Interviewer: The target is a PilZ domain-containing protein, and the site mixes exposed hydrophobic side chains with charges of both signs. How does a minibinder cover the greasy parts without burying a charge unpartnered? Here are the sequences.

Target: MGKISSSEDTDGGDDRRVFGRIDTQHPVKVLDGRDHAHPALALDISLTGLQLLCNNETARQLLPDSVLRGELGGEELRVQMQLPLKDGRYSNVDARCRVVACRDDDGERFRIGLRYIWFENYTYDDLERFIDDWLH

Starting binder: QRRFVFSGSKAELEELLDESGLTPEQRAEVDRIYAELRAEVRKSGGKFDGPAAQRLPRKLLRAIFEFRQENYQEAARAQ

This is the structural model for those sequences.
């Protein structure tokens, strides 16, 4: 159920994002500091990062109050994604991410911006395959 | 008409590099790839949409992520 989207920076002409970004509402798992998994939705997925949407309870399990107020301190989260390819196979991505943005969405949910740091078991290849499959 | 092919702004790529925690040797390799990327962007006049536009940004990201994975594994083994 993903979509390909351009950033607003690329809509004014021939500029396009090199990395590609897929708009989606894909269920993913986010691990807290105790390695407990929590559900969230990935709203954007690119080769450099993703945006998550999760309810307030999950956000408080994942991040300290200071970050939920927008005061970033270098926090990291682990995200596990099973991303469908067009041929029915899956790309399985396991990534360690830096929190680079966090804001209240609607009083009930938070949007968390993540930038990948590195990938467990070299699953960057699986992510690249997913992005390429969707862009082409 | 001027075009930047990759979505990462210069600032975004520099943030990625700043967060890398790379050894001097690893950083030198990443810097070499980044310099190659910048040279291709300059040569294209900002309309960076040929084969290099698919290859170089991904080469850069792969190097960064693989070096970080290696460093994480080294740190975990040393514990």
């Amino acid at each position: 159920m993903g979509k390909i989207s351009s950033s607003e920076d690329t809509d004014g002409g021939d500029d396009r994002r090199v990395f590609g970004r897929i708009d989606t509402q894909h269920p993913v798992k986010v691990l807290d500091g105790r390695d407990h998994a929590h559900p969230a939705l990935a709203l954007d997925i690119s080769l450099t990062g993703l945006q998550l949407l999760c309810n307030n309870e999950t956000a408080r399990q994942l991040l300290p109050d200071s970050v939920l107020r927008g005061e970033l301190g270098g926090e990291e989260l682990r995200v596990q994604m099973q991303l469908p390819l067009k041929d029915g196979r899956y790309s399985n991505v396991d990534a360690r991410c830096r929190v680079v943005a966090c804001r209240d969405d609607d009083g009930e949910r938070f949007r968390i911006g993540l930038r990948y740091i590195w990938f467990e078991n070299y699953t960057y290849d699986d992510l690249e395959r997913f992005i390429d499959d969707w862009l082409h | 008409q001027r075009r930047f092919v990759f979505s990462g702004s210069k600032a975004e790529l520099e943030e990625l590099l700043d967060e890398s925690g790379l050894t001097p040797e690893q950083r030198a390799e990443v810097d070499r790839i980044y310099a190659e990327l910048r040279a291709e962007v300059r040569k294209s006049g900002g309309k960076f949409d040929g084969p290099a536009a698919q290859r170089l940004p991904r080469k850069l990201l792969r190097a960064i992520f693989e070096f970080r994975q290696e460093n994480y594994q080294e740190a975990a083994r040393a514990q």

Designer: It has to match shape and charge together. All the structures and outcomes here are modelled, so they are plausible but untested.

Interviewer: What does F65M do, in the binder's third helix?

Designer: F65 rests against the target's Y116, I117, F119 and Y124. With methionine, the design is expected to be a weaker binder than the start, and it has no reliable predicted placement. A flexible chain probably replaces a flat ring poorly among these aromatics.

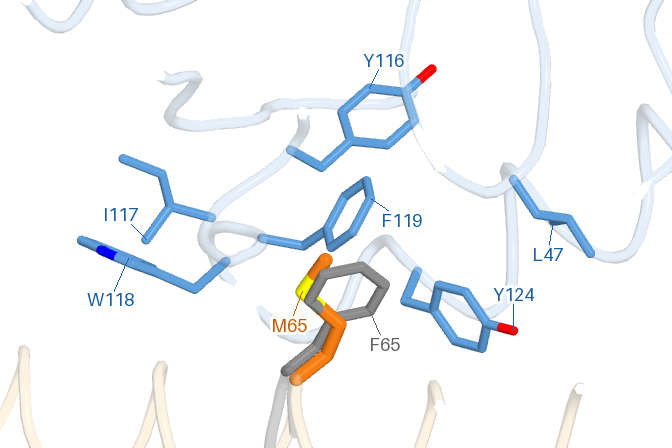
F65M near target Y116, I117, F119 and Y124, with the variant laid onto the earlier pose, the old side chain gray, the new one orange and target residues blue. Dashes in these pictures mark polar contacts in a single prediction; the text follows the consensus of the predictions, so the two can differ.

Interviewer: And F65L, facing those same target residues?

Designer: We expect a weaker binder than the start, again with an uncertain position. Leucine is hydrophobic too, which suggests that the patch needs phenylalanine's size or shape as well.

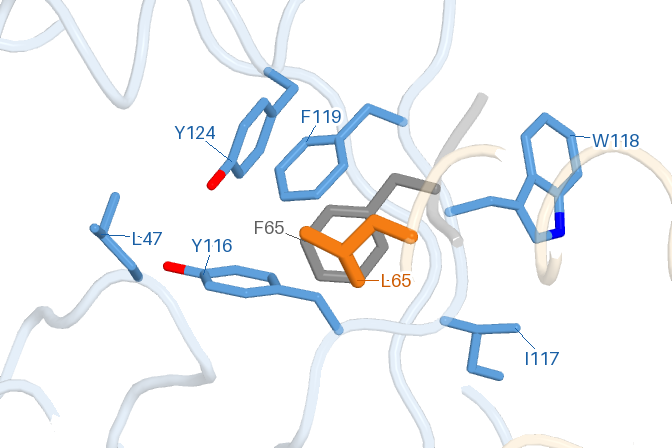
F65L beside target Y116, I117, F119 and Y124.

Interviewer: What about V41I with Y72H?

Designer: V41, in the second helix, has no lasting target contact, while Y72, in the third, lies against the target's W118. The pair is expected to give a stronger binder and becomes the best design so far. The binder shifts, I41 reaches the target's V18, and H72 stays against W118. The added hydrophobic contact may help, but neither change is tested alone.

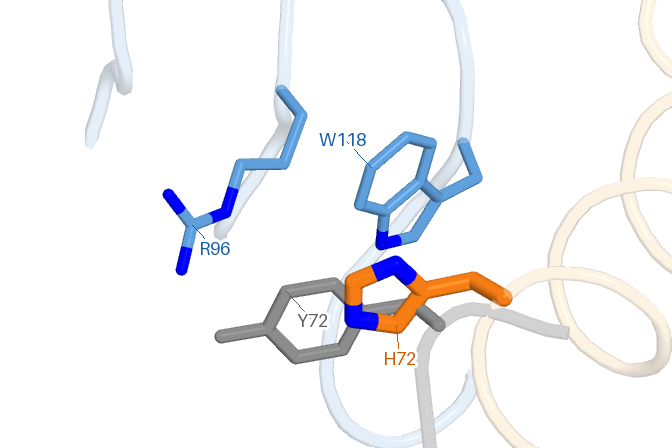
Y72H with target R96 and W118.

Interviewer: On that background, what happens with L61M?

Designer: L61, in the third helix, nestles against the target's F19, L47 and T48. The prediction is a weaker binder than the best design so far, with no dependable placement. Leucine's compact branch may fit this hydrophobic spot better than a longer, floppier chain.

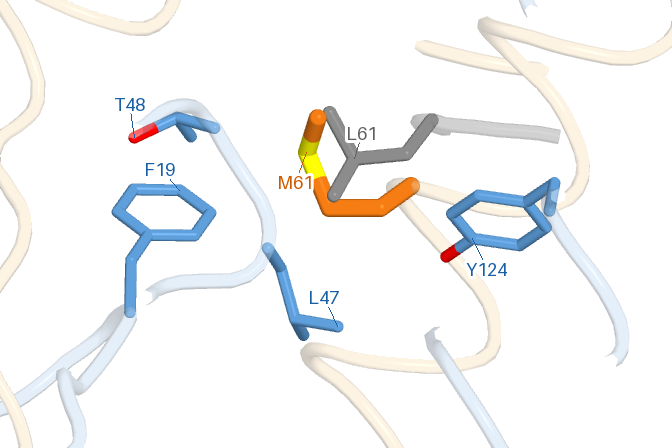
L61M among target F19, L47, T48 and Y124.

Interviewer: Suppose F65M comes with R68L.

Designer: Here F65 contacts the target's Y116, I117 and F119, and R68, a helical turn along, touches I117. This design is expected to be a much weaker binder, and its position is unresolved. Losing the ring plausibly contributes, as before, but the share due to R68L is unclear.

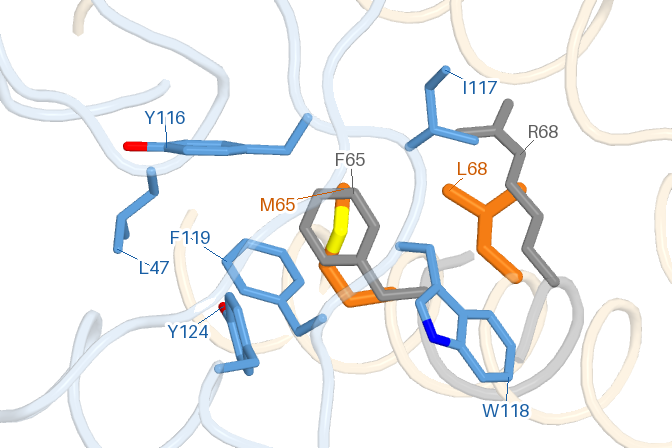
F65M and R68L near target Y116, I117, W118 and F119.

Interviewer: How about R58H and E66D, also in the third helix?

Designer: R58 forms a salt bridge with the target's D132, while E66 touches the target's Y124 and hydrogen-bonds to it. A much weaker binder is expected, with no trustworthy pose. Both replacements are shorter, and histidine is mostly uncharged, so either could lose its partner.

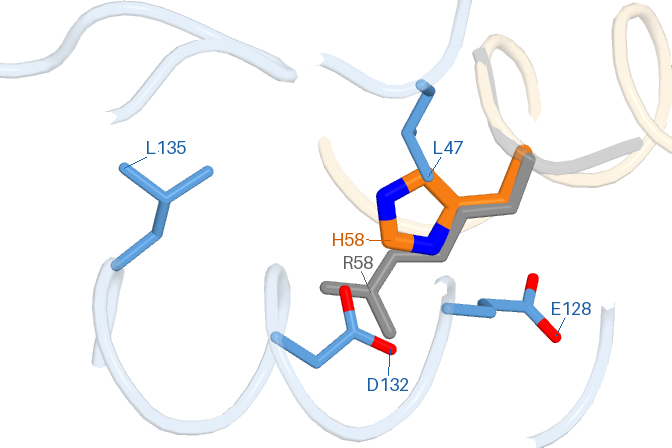
R58H near target L47, E128 and D132.

Interviewer: What comes of S7G with P57A?

Designer: S7, in the binder's opening loop, only grazes the target's F19 and R21. P57, in the third helix, leans on F19. Together the changes are expected to make a stronger binder, so both stay in the best design so far. The pose moves, G7 makes a backbone-to-backbone hydrogen bond with F19, and A57 still contacts that ring. Glycine may let the loop approach, and alanine generally suits a helix better than proline, but their effects cannot be separated.

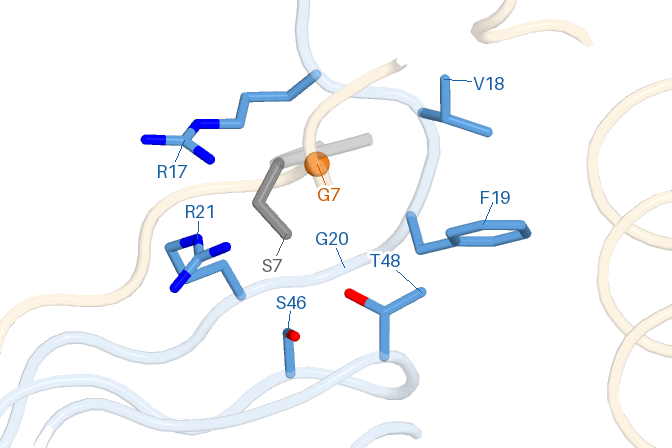
S7G beside target V18, F19 and R21.

Interviewer: And G46L?

Designer: G46 sits in a loop with no persistent target contact. Predicted binding is essentially unchanged, and the change is not kept. Leucine finds no steady partner either, which probably explains why it adds nothing. Elsewhere, the binder's R2 loses contact with the target's W134.

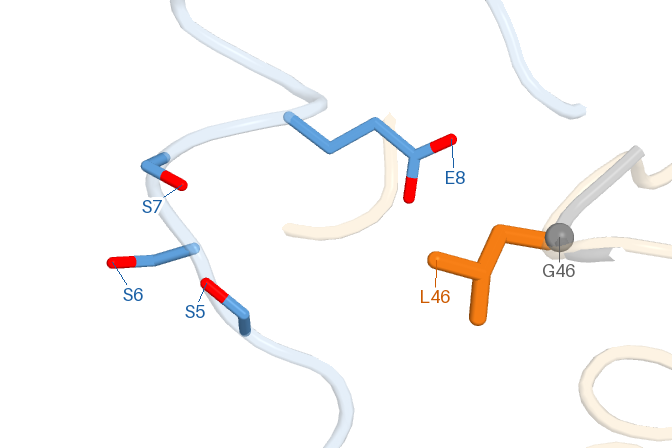
G46L with target S5, S6, S7 and E8.

Interviewer: What if F48L accompanies R58N?

Designer: F48, in a loop, touches the target's V18. R58 lies against the target's L47 and pairs with both E128 and D132. This is expected to be a far weaker binder than the best design so far. In a shifted pose, L48 touches R17 and V18, while N58 contacts and hydrogen-bonds to E128. Losing the salt bridges is a plausible cause, though the missing ring at 48 could matter too.

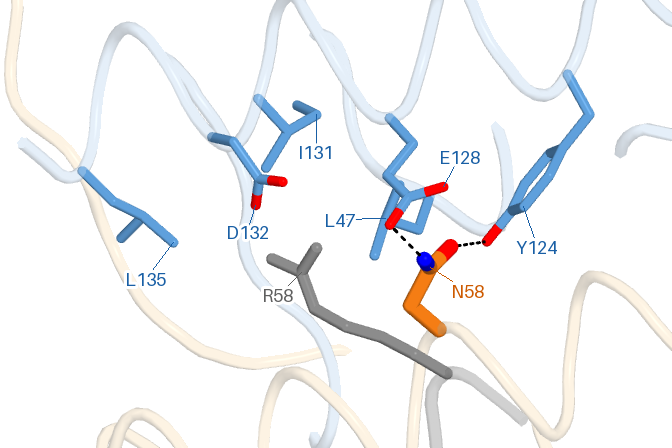
R58N near target L47, E128 and D132.

Interviewer: What does R62Q do by itself?

Designer: R62, in the third helix, lies along the target's Y124 and forms salt bridges with D125 and E128. Glutamine is expected to make it a weaker binder. Q62 keeps the tyrosine contact but loses the charge pairs, so positive charge seems valuable beside this acidic target helix.

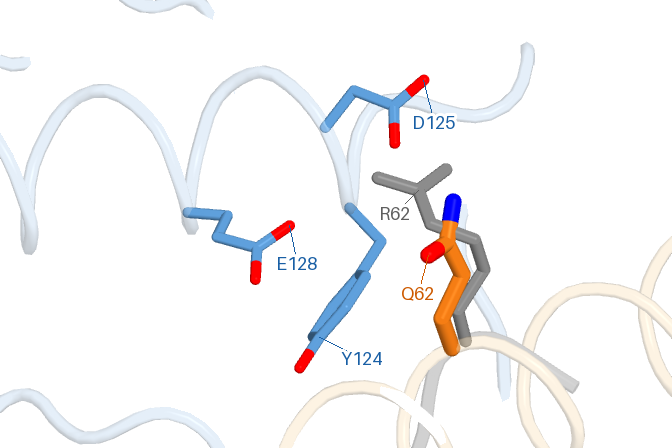
R62Q with target Y124, D125 and E128.

Interviewer: Consider R2Y together with F65W.

Designer: R2, in the opening loop, touches the target's W134, and F65 sits against Y116, I117, F119 and Y124. The expectation is a much weaker binder, which the prediction cannot place with confidence. Tryptophan may be too bulky for the patch, although R2Y could also be responsible.

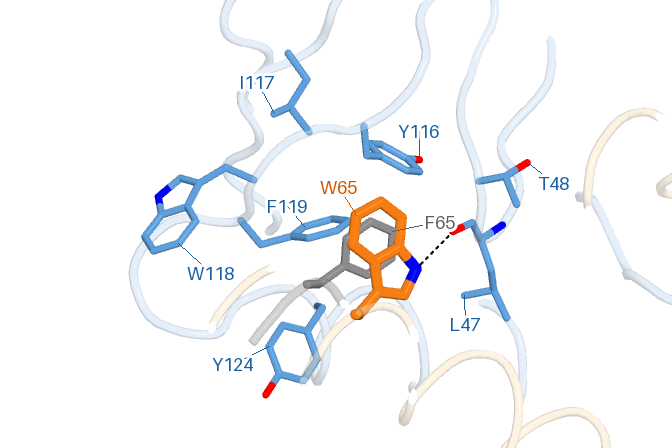
F65W among target Y116, I117, F119 and Y124.

Interviewer: How does S9E fare?

Designer: Loop residue S9 just brushes the target's D15, R16, R17 and V18. It is expected to bind about as well as the best design so far, so serine stays. E9 settles against R17 and V18, but the binder moves, losing its R2 contact with W134 and its G8 backbone hydrogen bond with V18. Gains and losses may cancel.

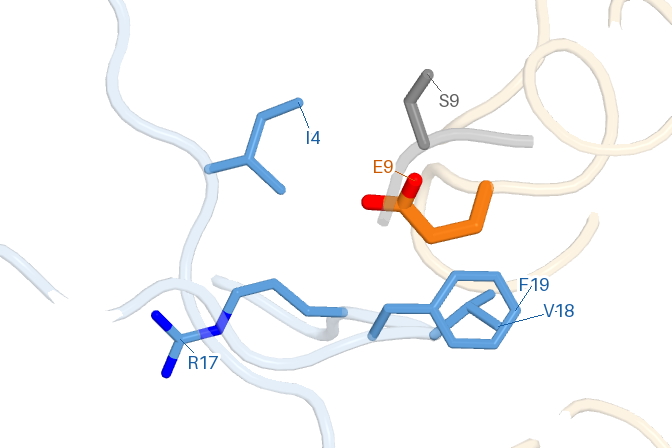
S9E near target R17, V18 and F19, with the old binder laid onto the new pose.

Interviewer: And E19D?

Designer: E19, in the loop after the first helix, forms salt bridges with the target's R98 and R115. With aspartate we expect a stronger binder, and this becomes the best design so far. D19 keeps both bridges and also nestles against R98 and I117, so the shorter acid may allow a closer fit. The whole pose shifts too, which makes the cause uncertain. The binder's Q1 gains contacts with the target's R103 and R111, while binder R2, G8 and L13 lose theirs with W134, V18 and F19 respectively.

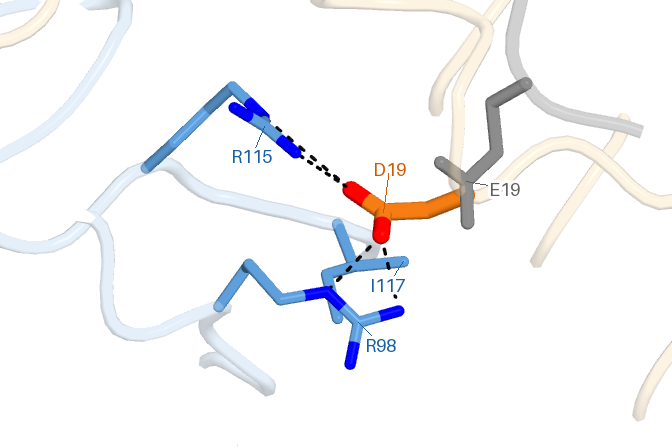
E19D with target R98, R115 and I117, the old binder laid onto the new pose.

Interviewer: From there, what about R2L?

Designer: R2 now only skims the target's V100 and A101. Leucine is expected to give a much weaker binder. L2 lies against the target's T24 and W134, the pose changes, and the binder's Q1 loses R103 and R111. A hydrophobic residue may draw the chain's end toward a less useful spot.

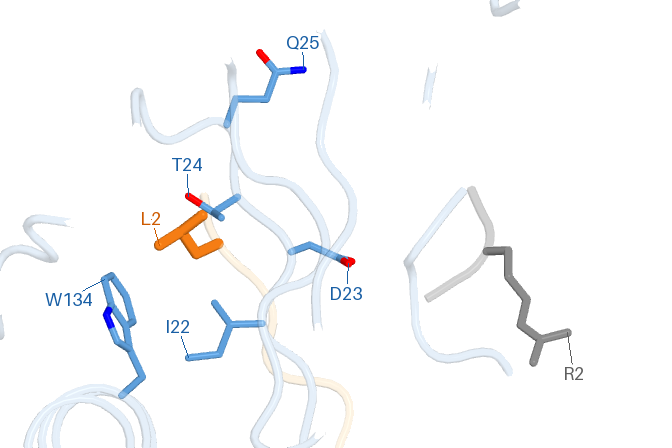
R2L near target T24 and W134, with the old binder laid onto the new pose.

Interviewer: And F48V?

Designer: F48 spreads across the target's R17, V18 and F19 at this stage. A far weaker binder is the expected result. Valine reaches only V18, and in the shifted pose Q1 again loses its partners. The binder's E12 gains a hydrogen bond to the target's T48, and its L16 meets R115, but these apparently do not compensate. This target loop seems to need a broad side chain over it.

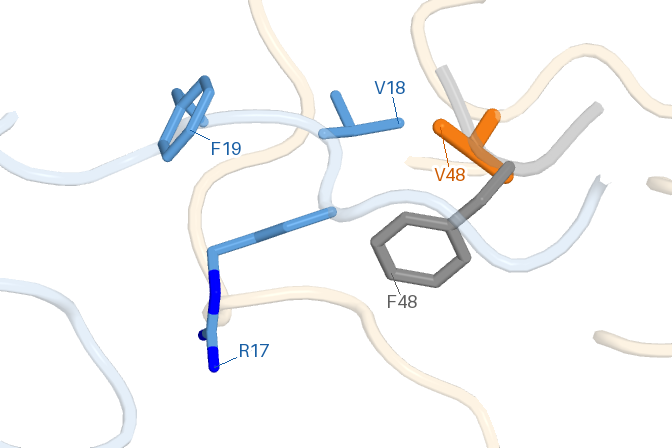
F48V beside target R17, V18 and F19.

Interviewer: What happens with R68A?

Designer: R68 contacts the target's I117 and W118 and hydrogen-bonds to the I117 backbone. The alanine design is expected to be a stronger binder than the best design so far, and replaces it. A68 hardly reaches either residue, so local contacts do not explain the gain. Elsewhere, the binder's Q1 trades R103 and R111 for the target's C102, including a backbone hydrogen bond, and its R3 meets the target's Q51.

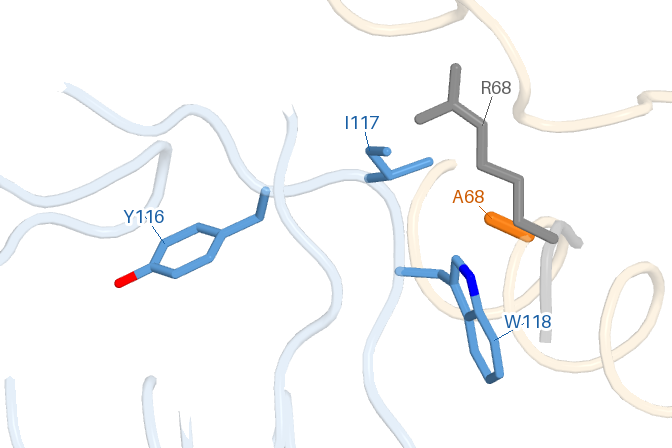
R68A with target Y116, I117 and W118.

Interviewer: Which design is best overall?

Designer: That one, carrying S7G, E19D, V41I, P57A, R68A and Y72H. It has a confidently predicted interface and is expected to be a much stronger binder than the start.

Final binder: QRRFVFGGSKAELEELLDDSGLTPEQRAEVDRIYAELRAEIRKSGGKFDGPAAQRLARKLLRAIFEFAQENHQEAARAQ

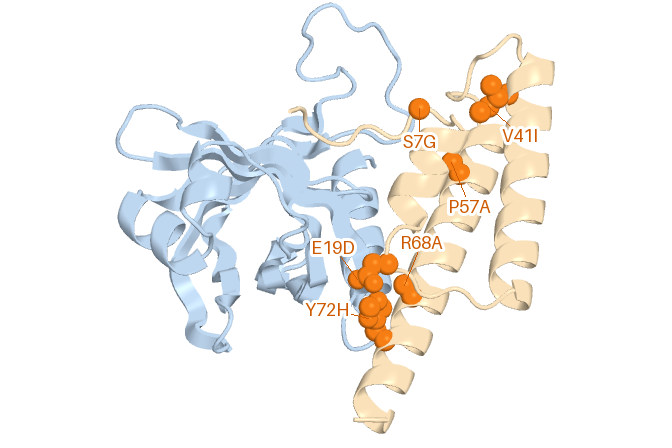
The final complex, with the target pale blue, the binder pale orange and side chains that differ from the start as orange spheres.

Interviewer: So what does this target want from a binder?

Designer: The predictions favor a helix that presents both hydrophobic and positive side chains. Binder F65 meets the target's Y116, I117, F119 and Y124, while L61 meets F19, L47 and T48. Arginines at 58 and 62 pair with the target's acidic D125, E128 and D132, with the clearer evidence at 62. Farther along, alanine is preferred to arginine at 68, and binder Q69 and H72 cover the target's W118.

Outside that helix, they favor phenylalanine at 48 over the target's R16, R17 and V18, and a short acid at 19 facing R98. In the final pose, the binder's D18 pairs with the target's R98 and R115, and its F6 makes a backbone hydrogen bond with V18. Glycine at 7, isoleucine at 41, alanine at 57 and histidine at 72 are supported only as members of their pairs.

They argue against methionine or leucine at 65, methionine at 61, a small side chain at 48, leucine at 2 and removing the positive charge that faces the target's acidic helix.